Mutations in a minibinder against Geobacteraceae ferritin

The target is ferritin from Geobacteraceae, possibly a single domain of it: MDGLREQSLLFLDVNARIEALCAELYHFYSRVFSYNGDVSRLWQKTAMEEENHQMQIQMAMRLSDAIEDVLPDGLSVAYSIHQKLHRLVAGVRNNPPDLVTALKKSIEMEERMAFLHVESSVKFKDESIKRMFEALRGADRGHITALKRQLAIETLALTEMDE

The starting minibinder is: DDDDDDKDNFLEVFEILFKLLAEEIERRARRNGEDAEEIIEEANQKRQWFQRALRRFRTGSGDDYSDFIFHLNKELMQFVDKILG

Predicted complex (target, then binder):
Amino acid sequence: MDGLREQSLLFLDVNARIEALCAELYHFYSRVFSYNGDVSRLWQKTAMEEENHQMQIQMAMRLSDAIEDVLPDGLSVAYSIHQKLHRLVAGVRNNPPDLVTALKKSIEMEERMAFLHVESSVKFKDESIKRMFEALRGADRGHITALKRQLAIETLALTEMDE
Amino acid sequence: DDDDDDKDNFLEVFEILFKLLAEEIERRARRNGEDAEEIIEEANQKRQWFQRALRRFRTGSGDDYSDFIFHLNKELMQFVDKILG
């Protein structure tokens, strides 16, 4: 085979694994911060959406021989993001952060995913795969907006509590 | 609105996946010297079922939407497994 198709399949697989790790992180934050109903529901909703993205990428992998349109440079970026997220999930399970830090880290991870999805949409030749990643980037923007709104709320609440 | 964008994005991805499914069915039939007509029709009927289900929930609450989409993705994965083995 295996050069171009194998690298494309590896790239999609790493993308799906990144979605799964984000879902794990967000489920964890939803549980740790369950005392705050609004933030807990936000993370639970976002986690389910990342699981949905994981399944969709996995289905695309199964459905397309057109993946022969390979992306040599994007794989190292995707592995780097996966590595950072894997360490983050392990680390927060051992030493959960405070709420504001958890929101900031969630936003950072969403921004990295959005970047990866933009890179993916540019580097695939297959129009269906490009459009899929464009849709996923749109979802990332929605997540970033919602998380930033919640961060602003929680930051203000901390300021008011110190008074 | 963020929720409306998310619903449009999921609908877009479902359409993409059914397009990819139809293409893969055609490729496999061609490789095997087989007629894909009945399998493509079955997939089209499933696609229409998904479109009707998604239209029903386009204006639904955000809390139920993600769980509904999760359920639809599981259904689609099972359908893909059935069709492609």
């Amino acid at each position: 085979m295996d050069g171009l198709r194998e690298q494309s399949l590896l790239f999609l697989d790493v993308n799906a694994r990144i979605e799964a790790l984000c879902a794990e992180l967000y489920h964890f934050y939803s549980r740790v911060f369950s005392y705050n109903g609004d933030v807990s529901r936000l993370w639970q909703k976002t986690a389910m959406e990342e699981e949905n993205h994981q399944m969709q990428i996995q289905m695309a992998m199964r459905l397309s021989d057109a993946i022969e349109d390979v992306l040599p440079d994007g794989l190292s970026v995707a592995y780097s993001i996966h590595q950072k997220l894997h360490r983050l999930v392990a680390g927060v399970r051992n030493n959960p952060p405070d709420l504001v830090t958890a929101l900031k880290k969630s936003i950072e991870m969403e921004e990295r995913m959005a970047f990866l999805h933009v890179e993916s949409s540019v580097k695939f030749k297959d129009e269906s795969i490009k459009r899929m990643f464009e849709a996923l980037r749109g979802a990332d923007r929605g997540h970033i907006t919602a998380l930033k709104r919640q961060l602003a709320i929680e930051t203000l609440a901390l300021t008011e509590m110190d008074e | 609105d963020d929720d409306d964008d998310d619903k449009d994005n999921f609908l877009e991805v479902f359409e993409i996946l059914f397009k990819l499914l139809a293409e893969e069915i055609e490729r496999r039939a061609r490789r095997n010297g087989e007629d894909a007509e009945e399998i493509i029709e079955e997939a089209n009927q499933k696609r229409q079922w998904f479109q009707r289900a998604l239209r029903r929930f386009r204006t639904g609450s955000g809390d139920d939407y993600s769980d509904f989409i999760f359920h639809l993705n599981k259904e689609l994965m099972q359908f893909v497994d059935k069709i492609l083995g």

Nothing here is measured: all structures and effects on binding are computed predictions.

The binder is changed by F10Q in helix 1, where Phe10 only grazes the target's His53 and Gln56. What follows for predicted binding is a large enhancement. Gln10 hydrogen bonds to target Gln56, as does binder Asn73, while binder Arg31 loses its salt bridge to target Asp65. An amide probably suits this polar patch better than an aromatic ring. This variant becomes the template for further mutations.

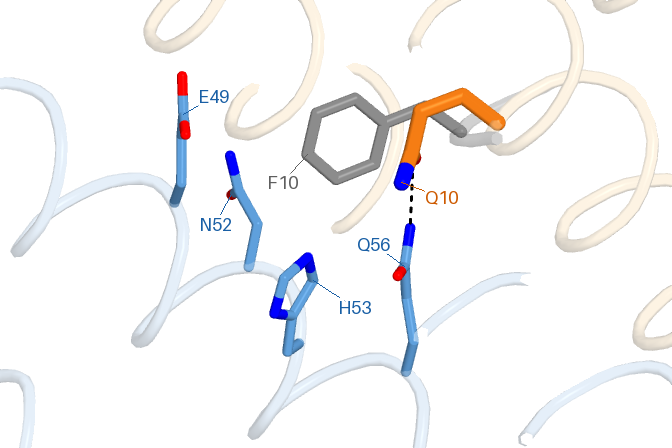
F10Q, with the old side chain in gray, the new one in orange, and target Glu49, Asn52, His53 and Gln56 in blue. Dashes in these pictures mark polar contacts in a single prediction; the discussion ignores those that don't recur across predictions.

Here N9E and L76M are examined together. Asn9 rests against target Ala135 and hydrogen bonds to its backbone, while Leu76, in helix 3, lies on target Met59. Predicted binding is essentially unaffected, and the template stays. Glu9 still touches Ala135 but bonds to the backbone of target Ala139, and Met76 remains on Met59, so the contacts seem roughly equivalent.

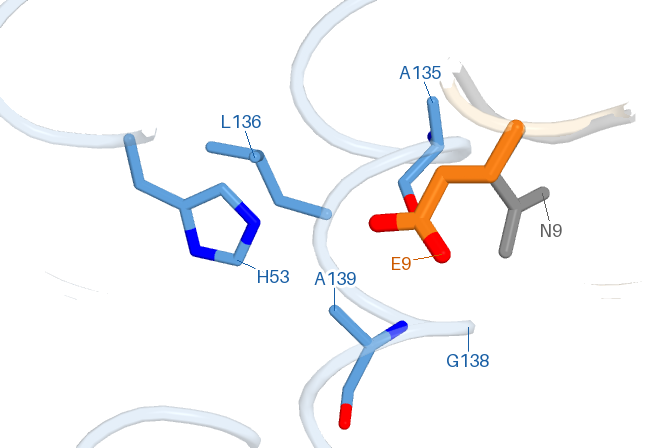
N9E beside target Ala135, Gly138 and Ala139.

Variant S66N alters a helix 3 serine that touches target Met48 and hydrogen bonds to target Glu49 and, through its backbone, Asn52. Modelled against the target, it shows no real change in affinity and is set aside. Asn66 trades the Glu49 bond for simple packing and keeps the rest, suggesting that this bond is dispensable.

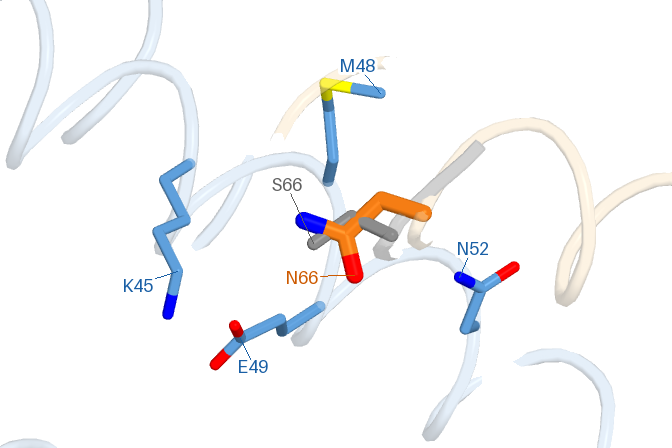
S66N with target Met48, Glu49 and Asn52.

Next come K19E and L20I in helix 1. Lys19 hydrogen bonds to target Ser128, and Leu20 nestles among target Ala60, Leu63 and Ser128. The predicted outcome is a loss of affinity, and neither is kept. Glu19 forms a salt bridge with target Arg131 in place of the Ser128 bond, and Ile20 no longer reaches Ala60. Binder Arg27, Asn73 and Met77 also lose contacts. The β-branched isoleucine may fit poorly, but the mutations' effects cannot be separated.

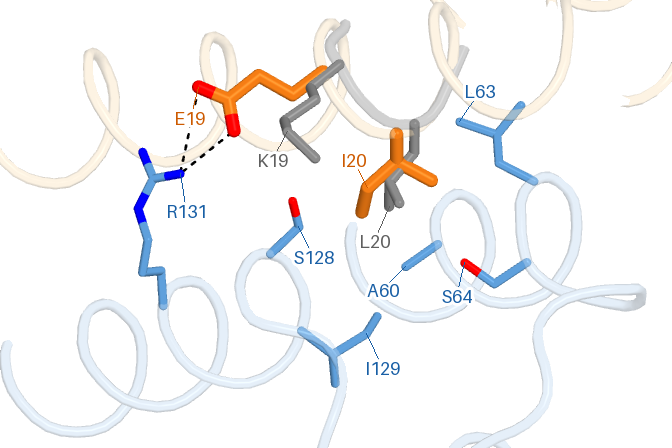
K19E and L20I with target Ala60, Leu63, Ser128 and Arg131.

The binder is changed by I69V, at a helix 3 residue lying against target Asn52. No net effect on predicted binding follows, so the template keeps Ile69. Valine reaches Asn52 too, and the extra carbon of isoleucine apparently adds little.

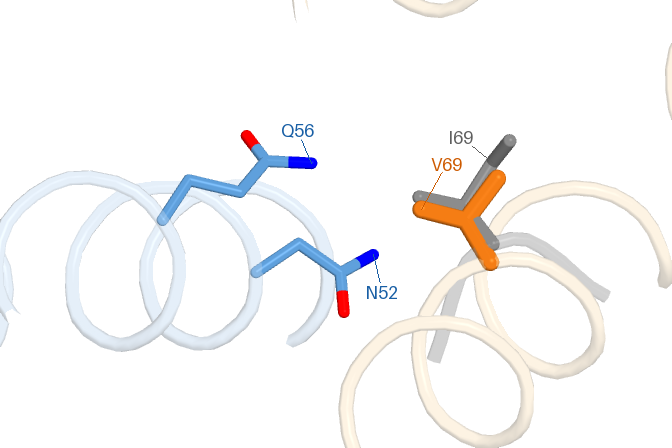
I69V near target Asn52 and Gln56.

Here N9D and Q10R are examined, replacing the residues that hydrogen bond to the target's Ala135 backbone and Gln56, respectively. Computed binding is diminished, and the pair is dropped. Asp9 touches Ala135 without bonding to it, and Arg10 leaves Gln56 for a salt bridge with target Glu49. The new ion pair probably fails to repay the lost hydrogen bonds, though either mutation could be responsible.

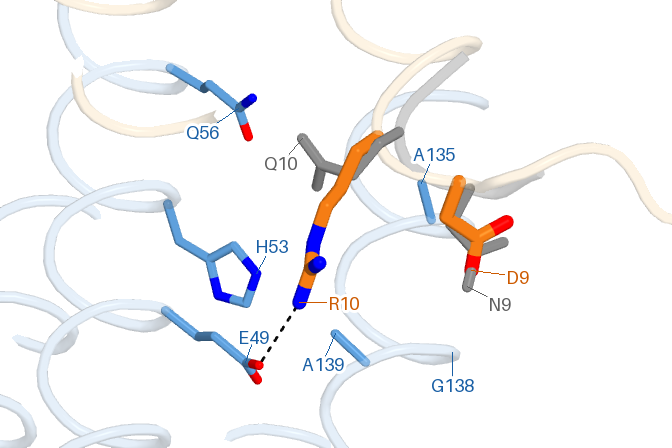
N9D and Q10R with target Glu49, Gln56 and Ala135.

Variant F70Y concerns a helix 3 residue that leans on target Met55 and makes a backbone hydrogen bond to target Asn52. Its modelled affinity is about that of the template, which stands. Tyr70 preserves these contacts, and its hydroxyl appears to find no partner.

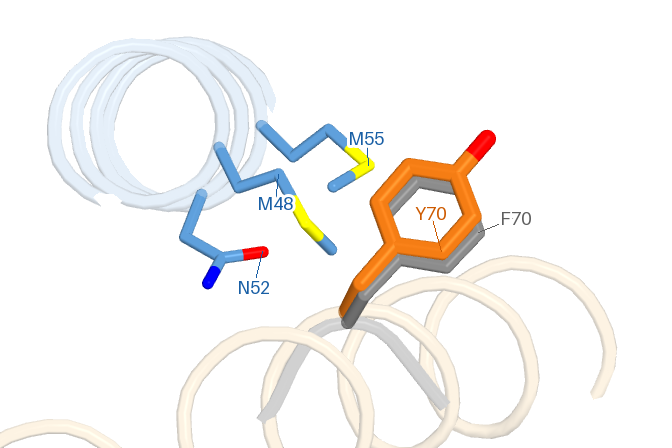
F70Y beside target Met48, Asn52 and Met55.

In N73V, the helix 3 residue being replaced hydrogen bonds to the target's Asn52 and Gln56 and sits against its Met55, Gln56 and Met59. The prediction is a loss of affinity, so Asn73 stays. Val73 touches only Met55 and Gln56, and binder Phe70 loses its backbone bond to Asn52. A valine side chain cannot hydrogen bond, which likely undoes the polar network here.

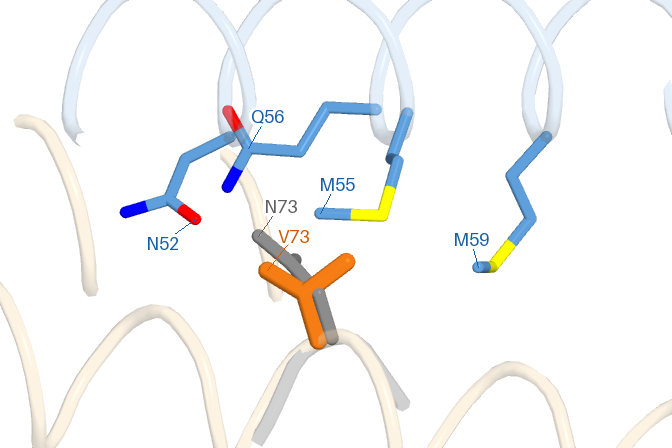
N73V among target Asn52, Met55, Gln56 and Met59.

The binder is changed by I16M and I69E. Ile16, in helix 1, contacts target Ser128, Arg131 and Met132, and Ile69 contacts target Asn52. What follows is impaired binding in the model, and both are discarded. Met16 loses Met132, while Glu69 hydrogen bonds to Asn52. Binder Lys19 also loses its bond to Ser128, and binder Glu23 comes near target Asp126. Poorer packing and charge repulsion may contribute, but neither mutation can be singled out.

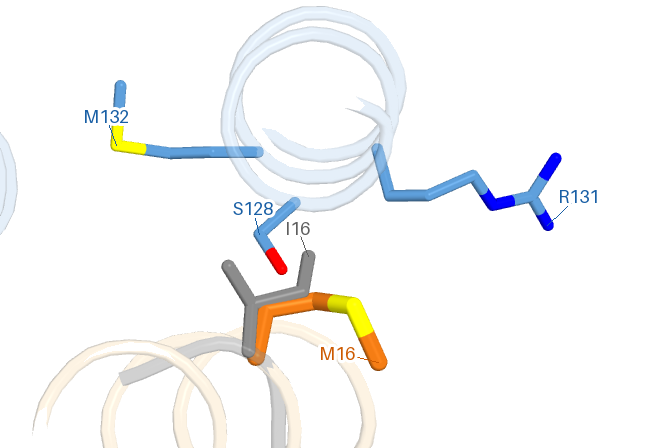
I16M with target Ser128, Arg131 and Met132.

Here E12Q and D63W are examined. Glu12, in helix 1, forms a salt bridge with target Arg131, while Asp63, in helix 3, has no lasting contact with the target. Predicted binding is much the same, and neither is adopted. Gln12 only brushes Arg131 and Trp63 finds no stable partner, so the salt bridge seems to matter little.

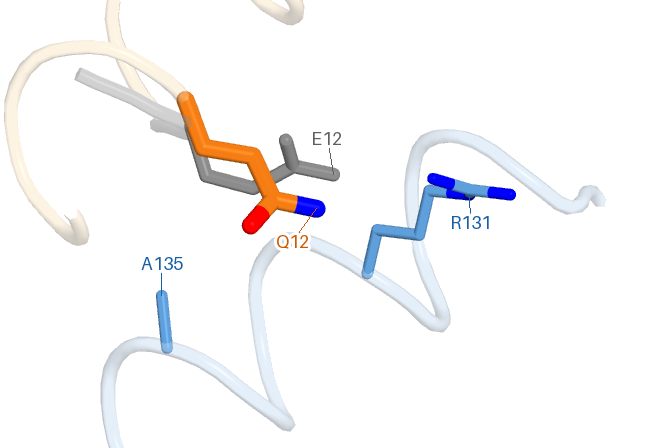
E12Q near target Arg131 and Ala135.

Variant D63T replaces that same unengaged aspartate on its own. Against the target it gives no appreciable change in computed affinity, and the template stays. Thr63 settles against target Gln44, Lys45 and Met48, while binder Ser66 loses its bond to target Glu49. These changes may offset each other, or both may be minor.

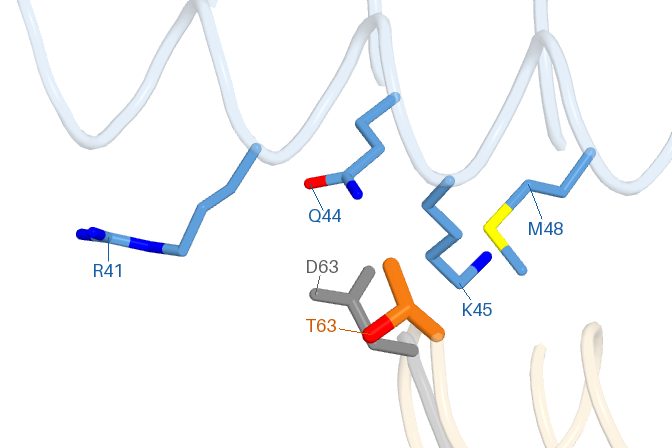
D63T with target Gln44, Lys45 and Met48.

Mutation L84S lies near the end of helix 3, where Leu84 just skims target Leu63. The predicted outcome is no change in affinity, and it is not retained. Ser84 makes only glancing contact with target Arg62 and Leu63, while binder Glu24 and Val80 pick up target Leu63 and Met59, respectively. Position 84 is probably too peripheral to need a hydrophobic side chain.

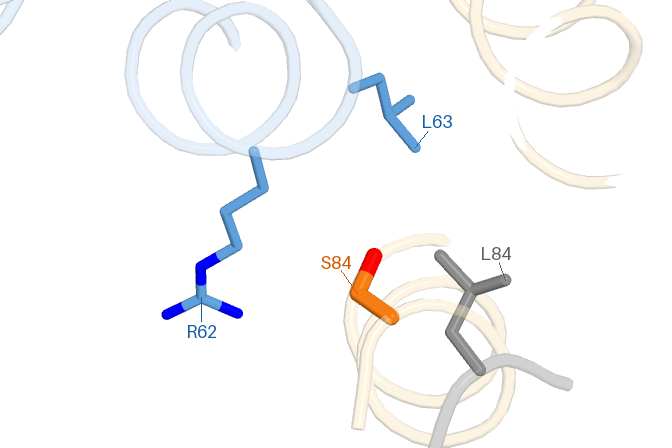
L84S near target Arg62 and Leu63, with the old binder laid onto the new pose.

The binder is changed by G62K, at a loop residue with no consistent target contact. No net effect on binding is predicted, and the template keeps its glycine. Lys62 does not engage the target either, which likely explains the result, although binder Met77 loses touch with target Met55.

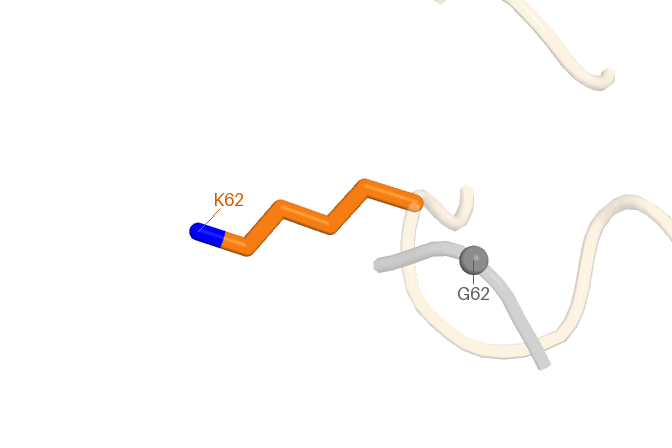
G62K, with the old binder laid onto the new pose and no target residue near enough to draw.

Here D5E and F70R are examined. Asp5, in helix 1, has no regular partner on the target, and Phe70 contacts target Met55 and Asn52. Modelled binding is about unchanged, so the template remains. Glu5 scarcely reaches target Arg141, and Arg70 keeps the backbone bond to Asn52 but leaves Met55. An aromatic ring at position 70 thus appears unnecessary.

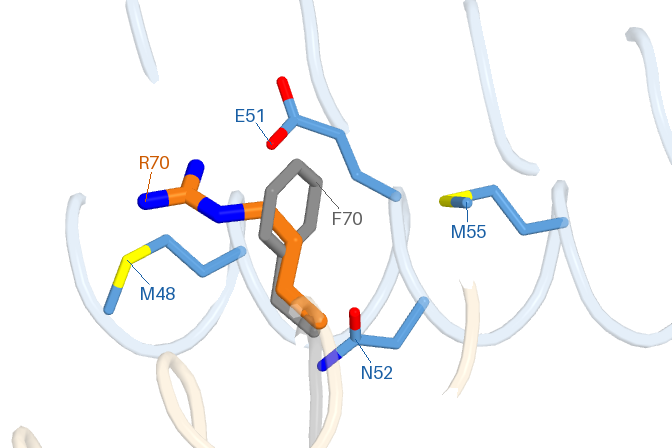
F70R with target Met48, Glu51, Asn52 and Met55.

Variant I16A with F70R alters the isoleucine lying on target Ser128, Arg131 and Met132 and the phenylalanine beside target Met55 and Asn52. Modelled against the target, it shows a gain in affinity and becomes the template. Ala16 retains Ser128 and Met132, and Arg70 keeps its backbone bond while adding a salt bridge to target Glu51. Binder Asp2 pairs with target Arg149, and binder Asn9 reaches target Gly138. In exchange, binder Lys19 and Asn73 lose hydrogen bonds to Ser128 and the Asn52 side chain, respectively, and binder Asp3 approaches the like-charged target Glu49. Since F70R brings no predicted gain alongside D5E, the smaller alanine may let the binder settle so that Arg70 meets Glu51, but I16A is not tested alone.

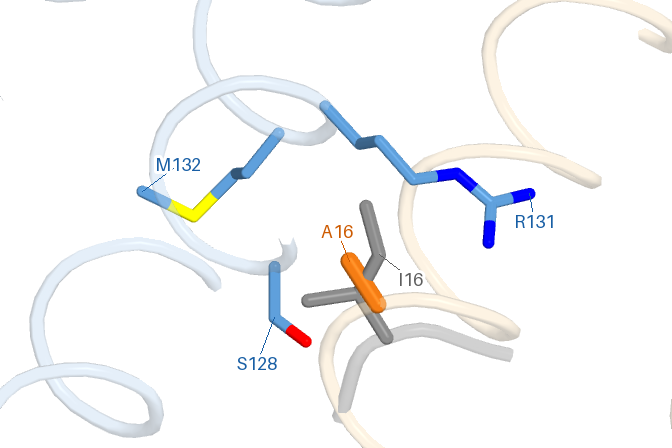
I16A with target Ser128, Arg131 and Met132.

The best design overall carries F10Q, I16A and F70R, and is predicted to bind far better than the start, with a confidently modelled interface: DDDDDDKDNQLEVFEALFKLLAEEIERRARRNGEDAEEIIEEANQKRQWFQRALRRFRTGSGDDYSDFIRHLNKELMQFVDKILG

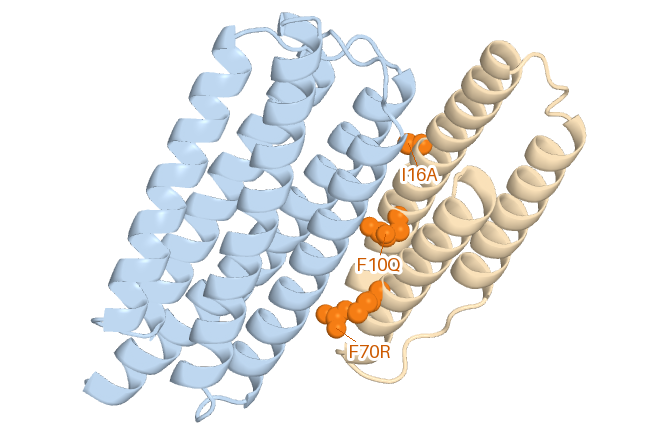
The final complex, with the target in pale blue, the binder in pale orange, and side chains that differ from the start as orange spheres.

Against this target, the predictions favor a binder whose helices 1 and 3 satisfy the polar patch at target Asn52 and Gln56. Amides at binder positions 10 and 73 have the clearest support, as each is tested by a single mutation. Nearby, hydrophobic binder residues Leu17, Leu20, Leu21, Leu76, Met77 and Val80 cover target Met59, Ala60 and Leu63. Alanine at 16, facing target Ser128 and Met132, is favored in combination with arginine at 70, facing target Glu51. Acidic binder residues 2, 3, 12 and 81 pair with basic target residues, though the charge at 12 appears optional.

The predictions disfavor phenylalanine at 10 and valine at 73, which cannot hydrogen bond to the polar patch, as well as the pairs K19E with L20I, N9D with Q10R, and I16M with I69E. The mutations tried at binder positions 5, 62, 63, 66, 76 and 84 make little difference. A new salt bridge does not ensure a predicted gain, particularly when it comes with the loss of a hydrogen bond to target Gln56 or of packing against target Ala60.